Reworking a two-helix interface on a Haemophilus bacterial stress protein, one trial at a time

The target is a bacterial stress protein from Haemophilus, and the chain used here may be only one domain of it.

Target sequence: MALVLTKGETLDLTKTDNSLTKLRVGLGWDTADTGAAFDLDAHAFLLNADGKTRSDKDVVYFGKKSAENGAARTLGDDRTGEGEGDDETILIDLTALPAEIQKVAIAVDIYEGKQRNQNFSKVQNEFVRLVNDVTGEEIARFEPQDEGNGSHTAIIFGEVYRNENGWSFKAIGETLEGNLSTLIAKFGA

The binder is a 94-residue minibinder, and this is where it started.

Starting binder sequence: QKKKEIYELEAKVGKDEKKKLTLELDEGDEEKNKARLKEFLKKILEEAKYLDSKQKSFIRDLIEFIDSPSFSPRFQLNILMDALQETYPFKVLQ

Predicted structure:
């Protein structure tokens, strides 16, 4: 059984699985009603010690699916049966990230959420799961509670960050009003 | 020194028809630059034929985001150039 994290909790990934070199971040969700399906887009932000991207090259999204020579990647809309219920997948080679990159933030926005009146108050069973991509074993899972106020169209699921001996994950689960442009501005230099 | 940046995108506006869309940004004229960028983005949506749905959605969202206090024109424009690179590569002119 994988560990289940609560909002605000941190987990030392390296101590939990000391073989960890390649992390697979699986993201999934359901919708609360029978209307049009929600389409969520996953993004990764490579952050320095100040919690900011060094440049536009540190944003992993639909228009630039890879950063740091493939060390951080999104699979985008490739649904070739890679995840067990995952709708989006982000891959991180923890051994290949340069030392200047101290965190990788994992965030999602609802595709055209404002225009379609779709928000996180209508999303159910959203989760992020952390998988050792070499062994296939799920290390941990975080299922944020949906608390959006009807205008929140983005969420920061959490951060994968360096500690003294490896890497940890912080479960955040913070929703906000906005989209990819908002997230880019939040993490941008 | 006059710090002016010129961006050019060659859009396919029909089967065999192309049109150059140009954006000029002047250092120190933030409100004028925002208006020019907004018009440039609207032109891309109206004129360019081969944008996919995520590219269009990002452009629409960016038009709305220009008026945000958090907006950074050059950083967001660099992201836009990456998002369009495979379909409509930009030229940065002086």
């Amino acid at each position: 059984m994988a560990l289940v994290l609560t909002k605000g909790e941190t987990l030392d990934l390296t101590k939990t699985d000391n073989s960890l070199t390649k992390l697979r971040v699986g993201l999934g969700w359901d919708t609360a009603d029978t209307g049009a399906a929600f389409d969520l887009d996953a993004h990764a932000f490579l952050l320095n010690a100040d919690g900011k991207t060094r440049s536009d090259k540190d944003v992993v999204y639909f228009g630039k699916k890879s950063a740091e020579n493939g060390a951080a990647r999104t699979l985008g809309d490739d649904r070739t049966g890679e995840g067990e219920g995952d709708d989006e997948t982000i891959l991180i080679d923890l051994t290949a990230l340069p030392a200047e990159i101290q965190k990788v933030a994992i965030a999602v926005d609802i595709y055209e959420g404002k225009q379609r009146n779709q928000n996180f108050s209508k999303v159910q069973n959203e989760f992020v799961r952390l998988v050792n991509d070499v062994t296939g074993e799920e290390i941990a899972r975080f299922e944020p509670q949906d608390e959006g106020n009807g205008s929140h169209t983005a969420i920061i699921f959490g951060e994968v960050y360096r500690n003294e001996n490896g890497w940890s994950f912080k479960a955040i689960g913070e929703t906000l009003e906005g989209n990819l442009s908002t997230l880019i501005a939040k993490f941008g230099a | 020194q006059k710090k002016k940046e010129i961006y050019e995108l060659e859009a396919k506006v029909g089967k065999d028809e192309k049109k150059k869309l140009t954006l000029e940004l002047d250092e120190g004229d933030e409100e004028k630059n925002k208006a020019r960028l907004k018009e440039f983005l609207k032109k891309i949506l109206e004129e360019a034929k081969y944008l996919d749905s995520k590219q269009k959605s990002f452009i629409r969202d960016l038009i709305e985001f220009i008026d945000s206090p958090s907006f950074s024109p050059r950083f967001q424009l660099n992201i836009l150039m990456d998002a369009l690179q495979e379909t409509y590569p930009f030229k940065v002119l002086q």

Every structure here is a computed model, and every verdict on binding is a prediction drawn from how well the modelled interface scored, not a measurement.

The binder met the target with its second and third helices. The site was mixed. Target residues Asp39, Asp41 and Glu112 gave it an acidic side, Phe62, Leu180 and Ile184 gave it a greasy middle, and the stretch from Ser181 to Ala189 formed another edge. In the starting model, binder Lys54 and Arg60 made salt bridges to Asp41 and Glu112. Binder Phe58, Phe65, Phe75 and Ile79 covered much of the greasy surface, and the backbone of binder Ala83 hydrogen-bonded to target Tyr61. One oddity was binder Asp82, which sat near target Asp56, a like charge.

Trial 1 combined F58S, F65Y and A83M. Phe58 had rested on target Phe62, Leu180 and Ile184, Phe65 on Ser181, Thr182 and Ala185, and Ala83 against Tyr61 and Phe62. The result was a large predicted loss, so the parent stayed as it was. The model gave no reliable placement for the new side chains. Swapping Phe58 for a small polar serine probably cost greasy contact, but the three mutations can't be separated.

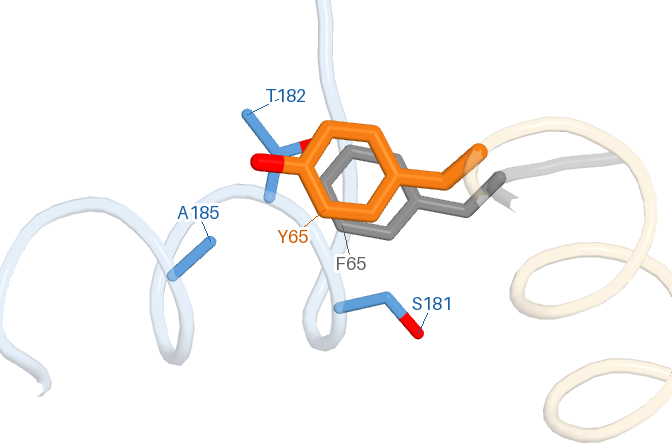
Close-up of F65Y near target residues Ser181, Thr182 and Ala185, with the old side chain in gray, the new one in orange and the target in blue. Only one of the repeated predictions is pictured each time, with dashes for its possible hydrogen bonds; some don't hold up in repeat predictions, and the text doesn't count them.

Trial 2 brought in D61M, D82Y and A83T. Asp61 had leaned on target Asn179, Asp82 had faced Asp56, and Ala83 had held Tyr61 through its backbone while touching Phe62. The trio was predicted to be strongly damaging, and the parent was kept. Oddly, the modelled contacts looked respectable: Met61 reached Asn179, Leu180 and Ser181, Tyr82 hydrogen-bonded to Asp56 and lay along Lys64, and Thr83 hydrogen-bonded to Tyr61. Phe58 did lose Ile184, and Phe65 lost Ala185, but the contacts don't really explain so large a drop.

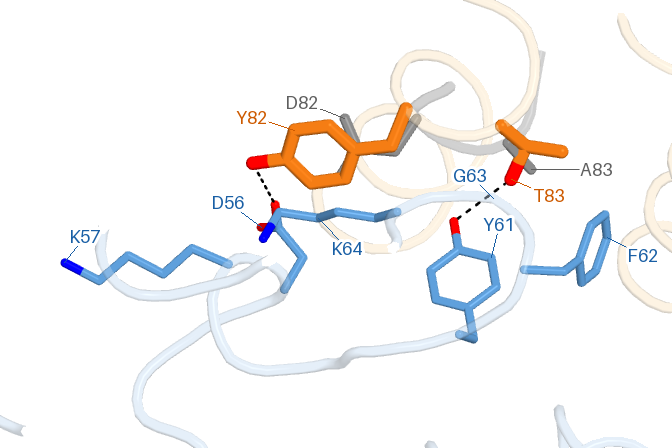
Close-up of D82Y and A83T with target residues Asp56, Lys57, Tyr61, Phe62, Gly63 and Lys64.

Trial 3 was a single mutation, Q76H, on the third helix. Gln76 had used its side chain to hydrogen-bond to the backbone of target Ser181. Predicted binding improved, and H76 became part of the parent. His76 kept that hydrogen bond and also lay against Ser181, Ile184 and Ala185. The likely reason is that an aromatic ring can stay polar enough for the bond while covering more surface.

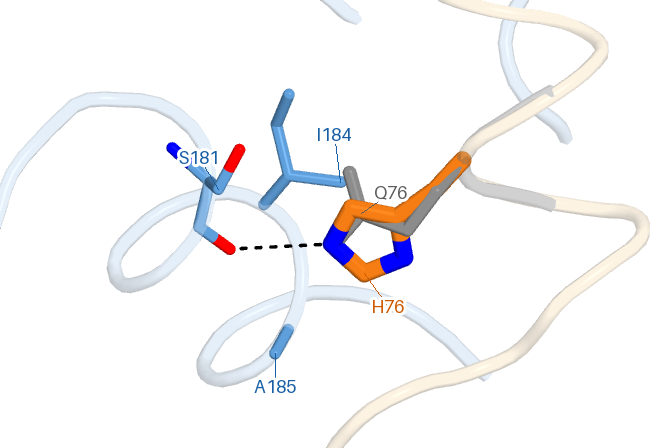
Close-up of Q76H beside target residues Ser181, Ile184 and Ala185.

Trial 4 put S57T, F65Y and A83Y together. Ser57 had sat against target Tyr111 and Glu112, Phe65 against Ser181, Thr182 and Ala185, and Ala83 against Tyr61 and Phe62. This ranked far lower than the parent, which carried on unchanged. None of the three new residues could be placed with any certainty. Tyrosine is much bulkier than alanine, so crowding at position 83 is a fair suspicion, though not an isolated one.

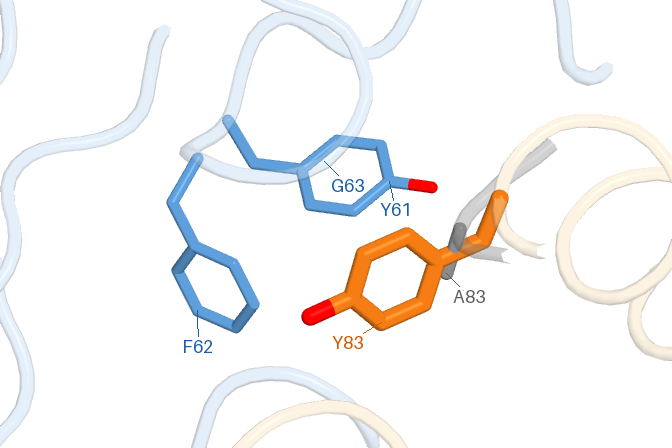
Close-up of A83Y with target residues Tyr61, Phe62 and Gly63.

Trial 5 changed one stretch of the second helix with R60H, D61H and L62Y. Arg60 had made a salt bridge to target Glu112, Asp61 had hydrogen-bonded to Gln115 and rested on Asn179, and Leu62 had only grazed Ser181. Predicted binding was sharply reduced, and the mutations were dropped. The model was unsure where the new side chains went. Histidine is a weaker partner for an acid than arginine, which may be part of the story.

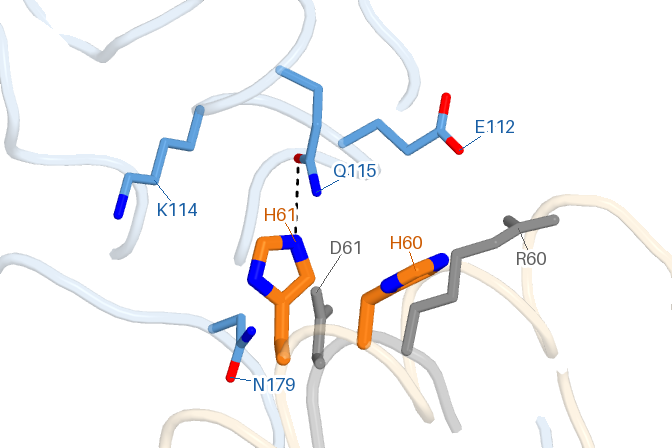
Close-up of R60H and D61H with target residues Glu112, Lys114, Gln115 and Asn179.

Trial 6 tried E64D, also on the second helix. Glu64 had made only slight contact with target Lys114. The mutation was predicted to be harmless, with no real change either way, so the parent stood. Asp64 kept the charge on a shorter side chain and had no lasting contact with the target. The original contact was so marginal that there was probably little to lose.

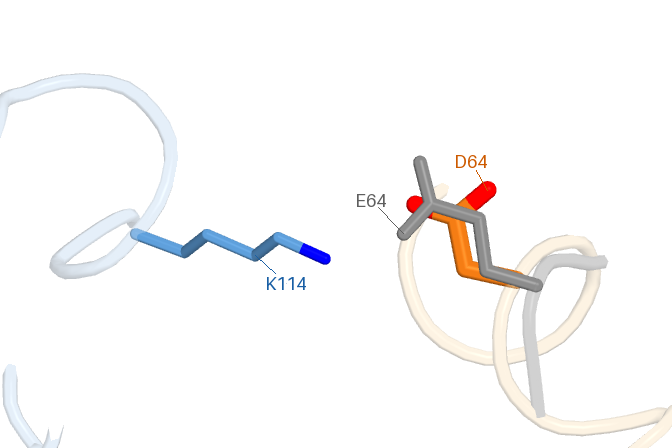
Close-up of E64D near target residue Lys114.

Trial 7 was Q55F, at the start of the second helix, where Gln55 had just brushed target Phe62. Predicted binding was essentially unchanged, and the parent was retained. Phe55 did settle against Phe62, Lys54 gained contact with Asp41 and Tyr111, and Asp82 formed a salt bridge with target Lys64. In exchange, the backbone hydrogen bonds from Ser53 to Tyr111 and from Ala83 to Tyr61 disappeared, as did the one between Asn78 and Asp56. Gains and losses may simply have offset each other.

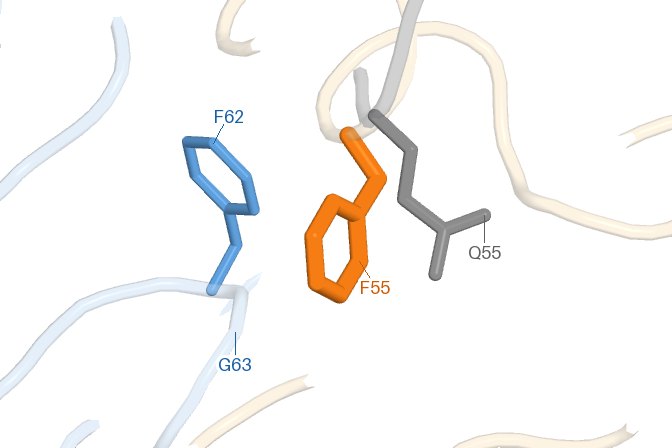
Close-up of Q55F with target residues Phe62 and Gly63.

Trial 8 joined S53R, D61Q and F75L. Ser53 had touched the target through a backbone hydrogen bond to Tyr111. Asp61 had hydrogen-bonded to Gln115 and sat on Asn179, and Phe75 had covered Ser55, Asp56, Ile184 and Gly188. The set was predicted to be advantageous, and all three mutations went into the parent. Arg53 made a salt bridge to Asp39 and lay on Tyr111. Gln61 stayed on Asn179 and hydrogen-bonded to Ser181 and to the backbone of Leu180 and Ser181. Leu75 kept only Asp56 and Ile184, and Asn78 lost its hydrogen bond to Asp56. A positive charge facing an acid is an attractive explanation, but the credit belongs to the set.

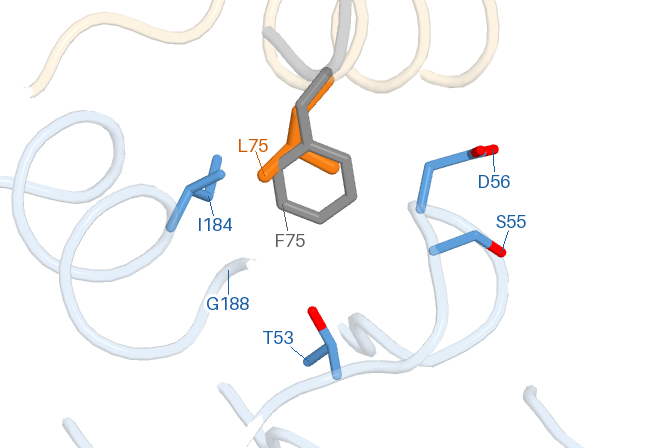
Close-up of F75L with target residues Thr53, Ser55, Asp56, Ile184 and Gly188.

Trial 9 tested R53K, R60F and L62H. Arg53 had paired with target Asp39 and covered Tyr111, Arg60 had paired with Glu112, and Leu62 had skimmed Ser181. The combination ranked lower, a clear predicted loss though not among the most severe, and the parent was kept. Lys53 preserved both of Arg53's contacts, and His62 sat on Ser181. Phe60, however, had only a faint contact with Gln115, and His76 lost its hold on Ser181 and Ile184. Losing the charge pair with Glu112 probably hurt, although R60F was never tried alone.

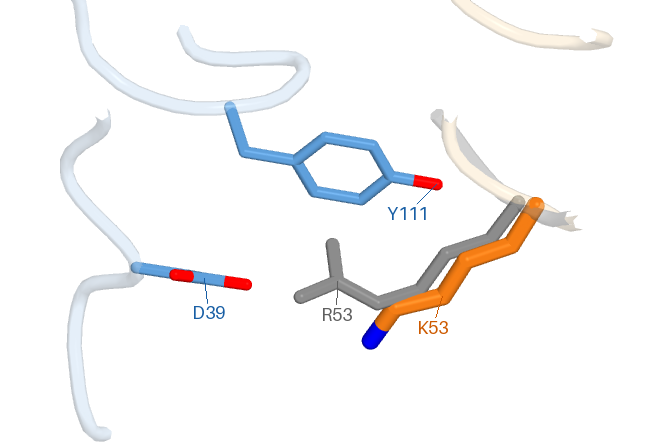
Close-up of R53K with target residues Asp39 and Tyr111.

Trial 10 was I79L, on the third helix. Ile79 had nestled against target Asp56, Val59, Tyr61 and Ile184, with a backbone hydrogen bond to Tyr61. The swap was predicted to be tolerated, with binding about level, so the parent did not change. Leu79 kept every one of those contacts. Nearby, Asn78 regained a hydrogen bond to Asp56 while Ala83 let go of Tyr61. Leucine and isoleucine are close in size and greasiness, which fits the flat result.

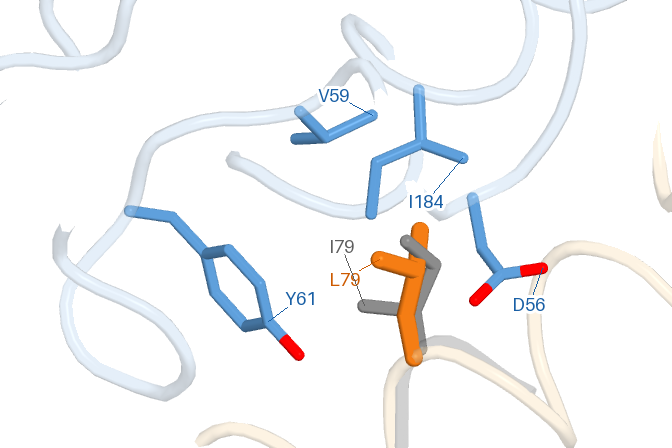
Close-up of I79L with target residues Asp56, Val59, Tyr61 and Ile184.

Trial 11 tried F65L by itself. Phe65 had spread over target Ser181, Thr182 and Ala185. Predicted binding was unchanged, and the parent stayed put. Leu65 touched only Ser181, and Gln61 lost its hydrogen bond to that residue's side chain, but Phe58 picked up contact with Ser181. A smaller greasy side chain seems to have been enough here.

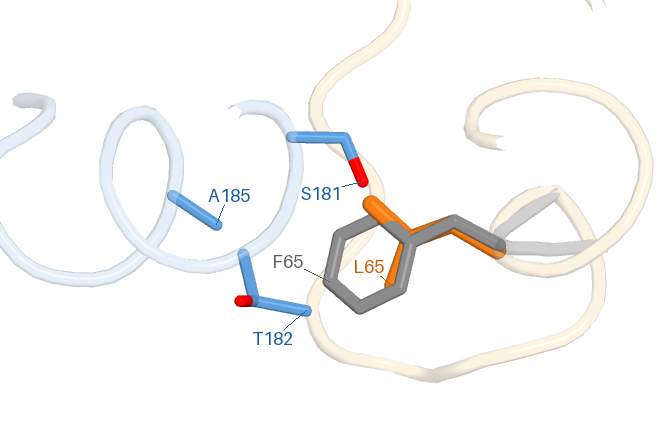
Close-up of F65L with target residues Ser181, Thr182 and Ala185.

Trial 12 combined S57E, L75E and D82Y. Ser57 had touched target Tyr111 and Glu112, with a hydrogen bond to the latter. Leu75 had rested on Asp56 and Ile184, and Asp82 had sat near Asp56 while touching Lys64. The outcome was a large predicted loss, and nothing was carried forward. The new side chains had no trustworthy position. Two of the mutations placed a glutamate close to a target acid, so charge repulsion is a plausible contributor.

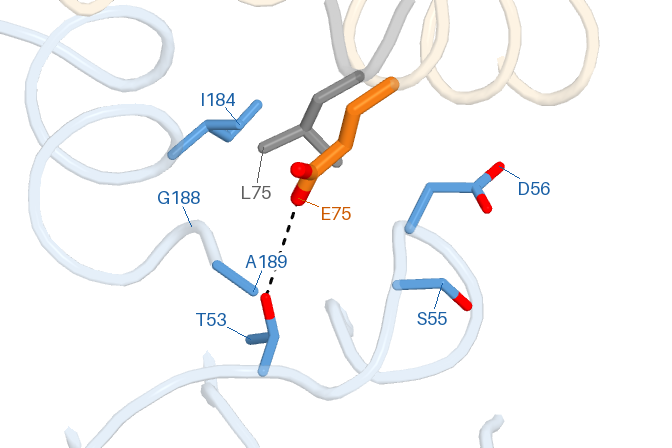
Close-up of L75E with target residues Thr53, Ser55, Asp56, Ile184, Gly188 and Ala189.

Trial 13 was Q61Y alone. Gln61 had sat on target Asn179 and hydrogen-bonded to Ser181 and to the backbone of Leu180 and Ser181. The mutation was predicted to be very harmful, and the parent was kept. Yet Tyr61 of the binder still touched Asn179 and Ser181 and hydrogen-bonded to Thr182, while Arg53 and Asn78 each gained a hydrogen bond. Phe58 lost Ile184. These contacts alone don't account for the size of the fall.

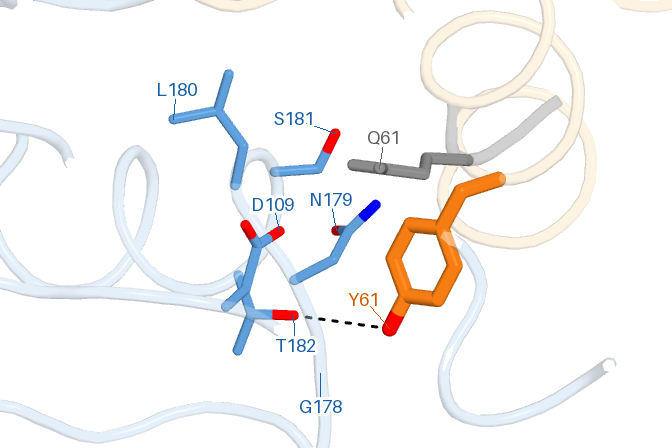
Close-up of Q61Y with target residues Asp109, Gly178, Asn179, Leu180, Ser181 and Thr182.

Trial 14 returned to the same position with Q61M, giving up the same glutamine contacts. This time predicted binding held level, and the parent remained. Met61 made none of the hydrogen bonds but lay against Asn179 and Leu180, and Phe58 added Ser181. Greasy contact may have made up for the lost polar contact, which also suggests that those hydrogen bonds were not essential.

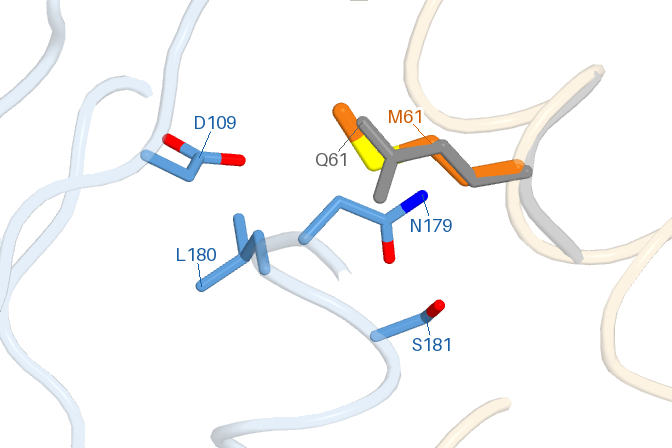
Close-up of Q61M with target residues Asp109, Asn179, Leu180 and Ser181.

Trial 15 was I79W, replacing the isoleucine that touched target Asp56, Val59, Tyr61 and Ile184. It was predicted to be severely damaging, and the parent was retained. The model could not settle on a position for Trp79. Tryptophan is far larger than isoleucine or leucine, so it was probably too big for this spot.

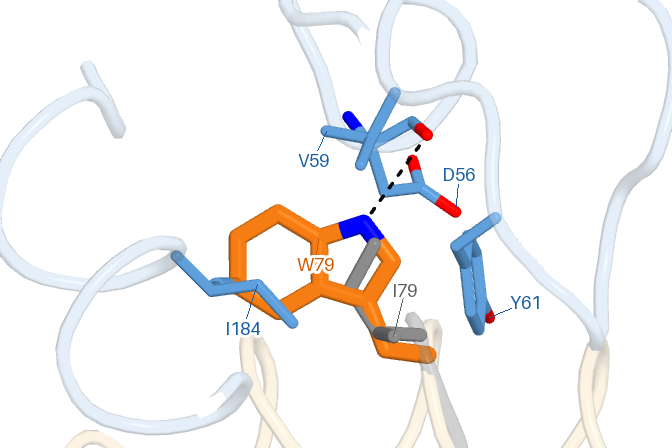
Close-up of I79W with target residues Asp56, Val59, Tyr61 and Ile184.

Trial 16 tested I79K at that same position, with the same contacts at stake. It too ranked far lower, and the parent carried on. Again the new side chain had no dependable placement. Lysine is charged, and it was likely a poor replacement for a greasy side chain next to Val59 and Ile184.

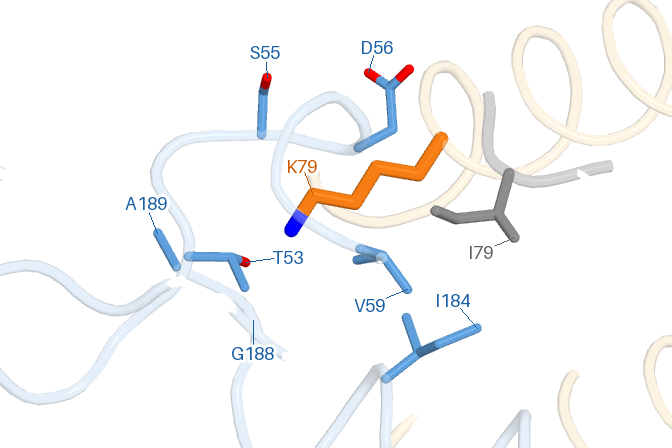
Close-up of I79K, laid onto the earlier design's pose, with target residues Thr53, Ser55, Asp56, Val59, Ile184, Gly188 and Ala189.

Trial 17 moved to the loop between the two helices with S72K. Ser72 had made no stable contact with the target. Predicted binding improved, and K72 joined the parent. Lys72 lay against Ala185, Gly188 and Ala189, and its side chain hydrogen-bonded to the backbone of Ala189. The longer side chain could probably reach a surface that serine could not.

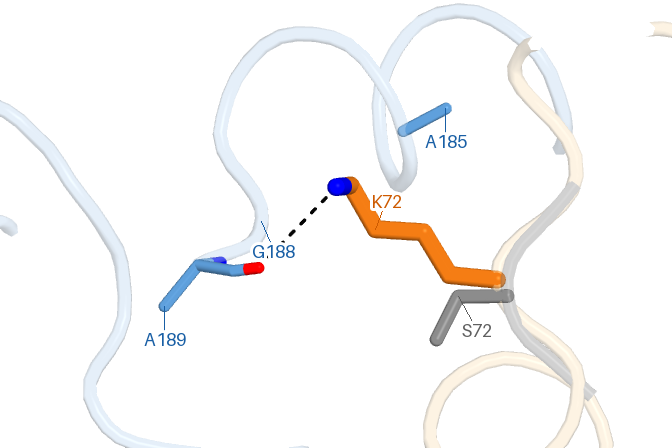
Close-up of S72K with target residues Ala185, Gly188 and Ala189.

Trial 18 grouped L23V, K32E and Q55I. Leu23 and Lys32 had no steady contact with the target, and Gln55 had only brushed Phe62. The group was predicted to be harmless, leaving binding about where it was, and the parent was not replaced. Val23 and Glu32 still made no steady contact, while Ile55 rested on Phe62. Asp82 exchanged its contact with Lys64 for a salt bridge to target Lys57, and Ala83 lost Tyr61. Any benefit from the extra greasy contact was probably small or cancelled out.

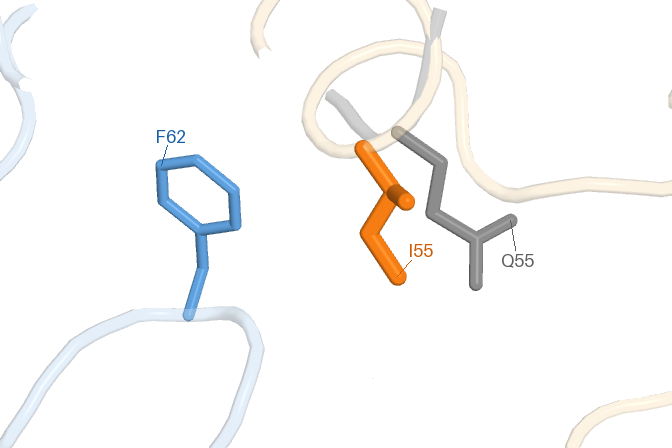
Close-up of Q55I with target residue Phe62.

The overall best was therefore the parent left by trial 17, which carried S53R, D61Q, S72K, F75L and Q76H. It ranked far higher than the starting design, and its modelled interface was confident.

Final binder sequence: QKKKEIYELEAKVGKDEKKKLTLELDEGDEEKNKARLKEFLKKILEEAKYLDRKQKSFIRQLIEFIDSPSFKPRLHLNILMDALQETYPFKVLQ

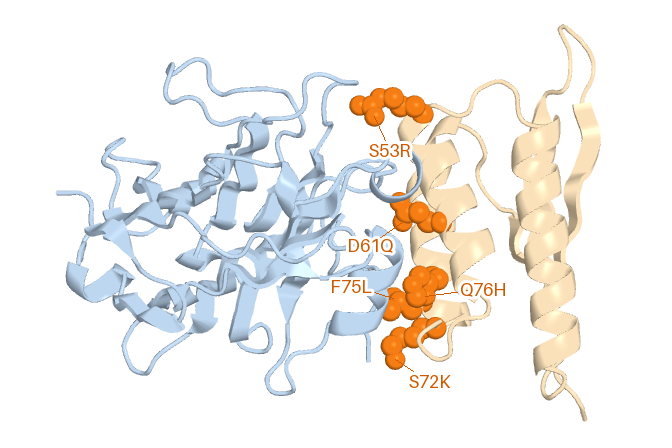
The whole final complex, with the target in pale blue, the binder in pale orange and the side chains that differ from the start shown as orange spheres.

So what does this target want from a binder? On the acidic side, the predictions favor positive charge: Arg53 facing Asp39, Lys54 facing Asp41 and Arg60 facing Glu112. Both trials that replaced Arg60 lost ground, though always with other mutations alongside. Lys54 was never varied, and Lys53 kept the arginine's contacts but was tried only in a losing set.

In the middle, the predictions favor greasy side chains of the right size. Position 79 is the clearest case: isoleucine and leucine were equivalent, while tryptophan and lysine were both badly damaging. Position 65 accepted phenylalanine or leucine, and tyrosine appeared there only in losing sets. Phe58 is best left greasy, and position 75 looks better with leucine than with glutamate, but neither was tested alone.

Along the Ser181 to Ala189 edge, side chains that combine reach with some polarity did well. His76 and Lys72 each earned their place in single-mutation trials. Position 61 took glutamine or methionine equally well but not tyrosine, so a flexible, unbranched side chain looks safer there than a bulky ring.

As for what to avoid, the predictions warn against extra negative charge near Asp56 and Glu112, and against enlarging Ala83, with the caveat that both warnings come from combined mutations. Asp82 looks awkward beside Asp56, but it can pair with Lys64, and both sets that changed it to tyrosine fell sharply. Position 55 appears to offer little: greasier side chains reached Phe62 there without any predicted gain.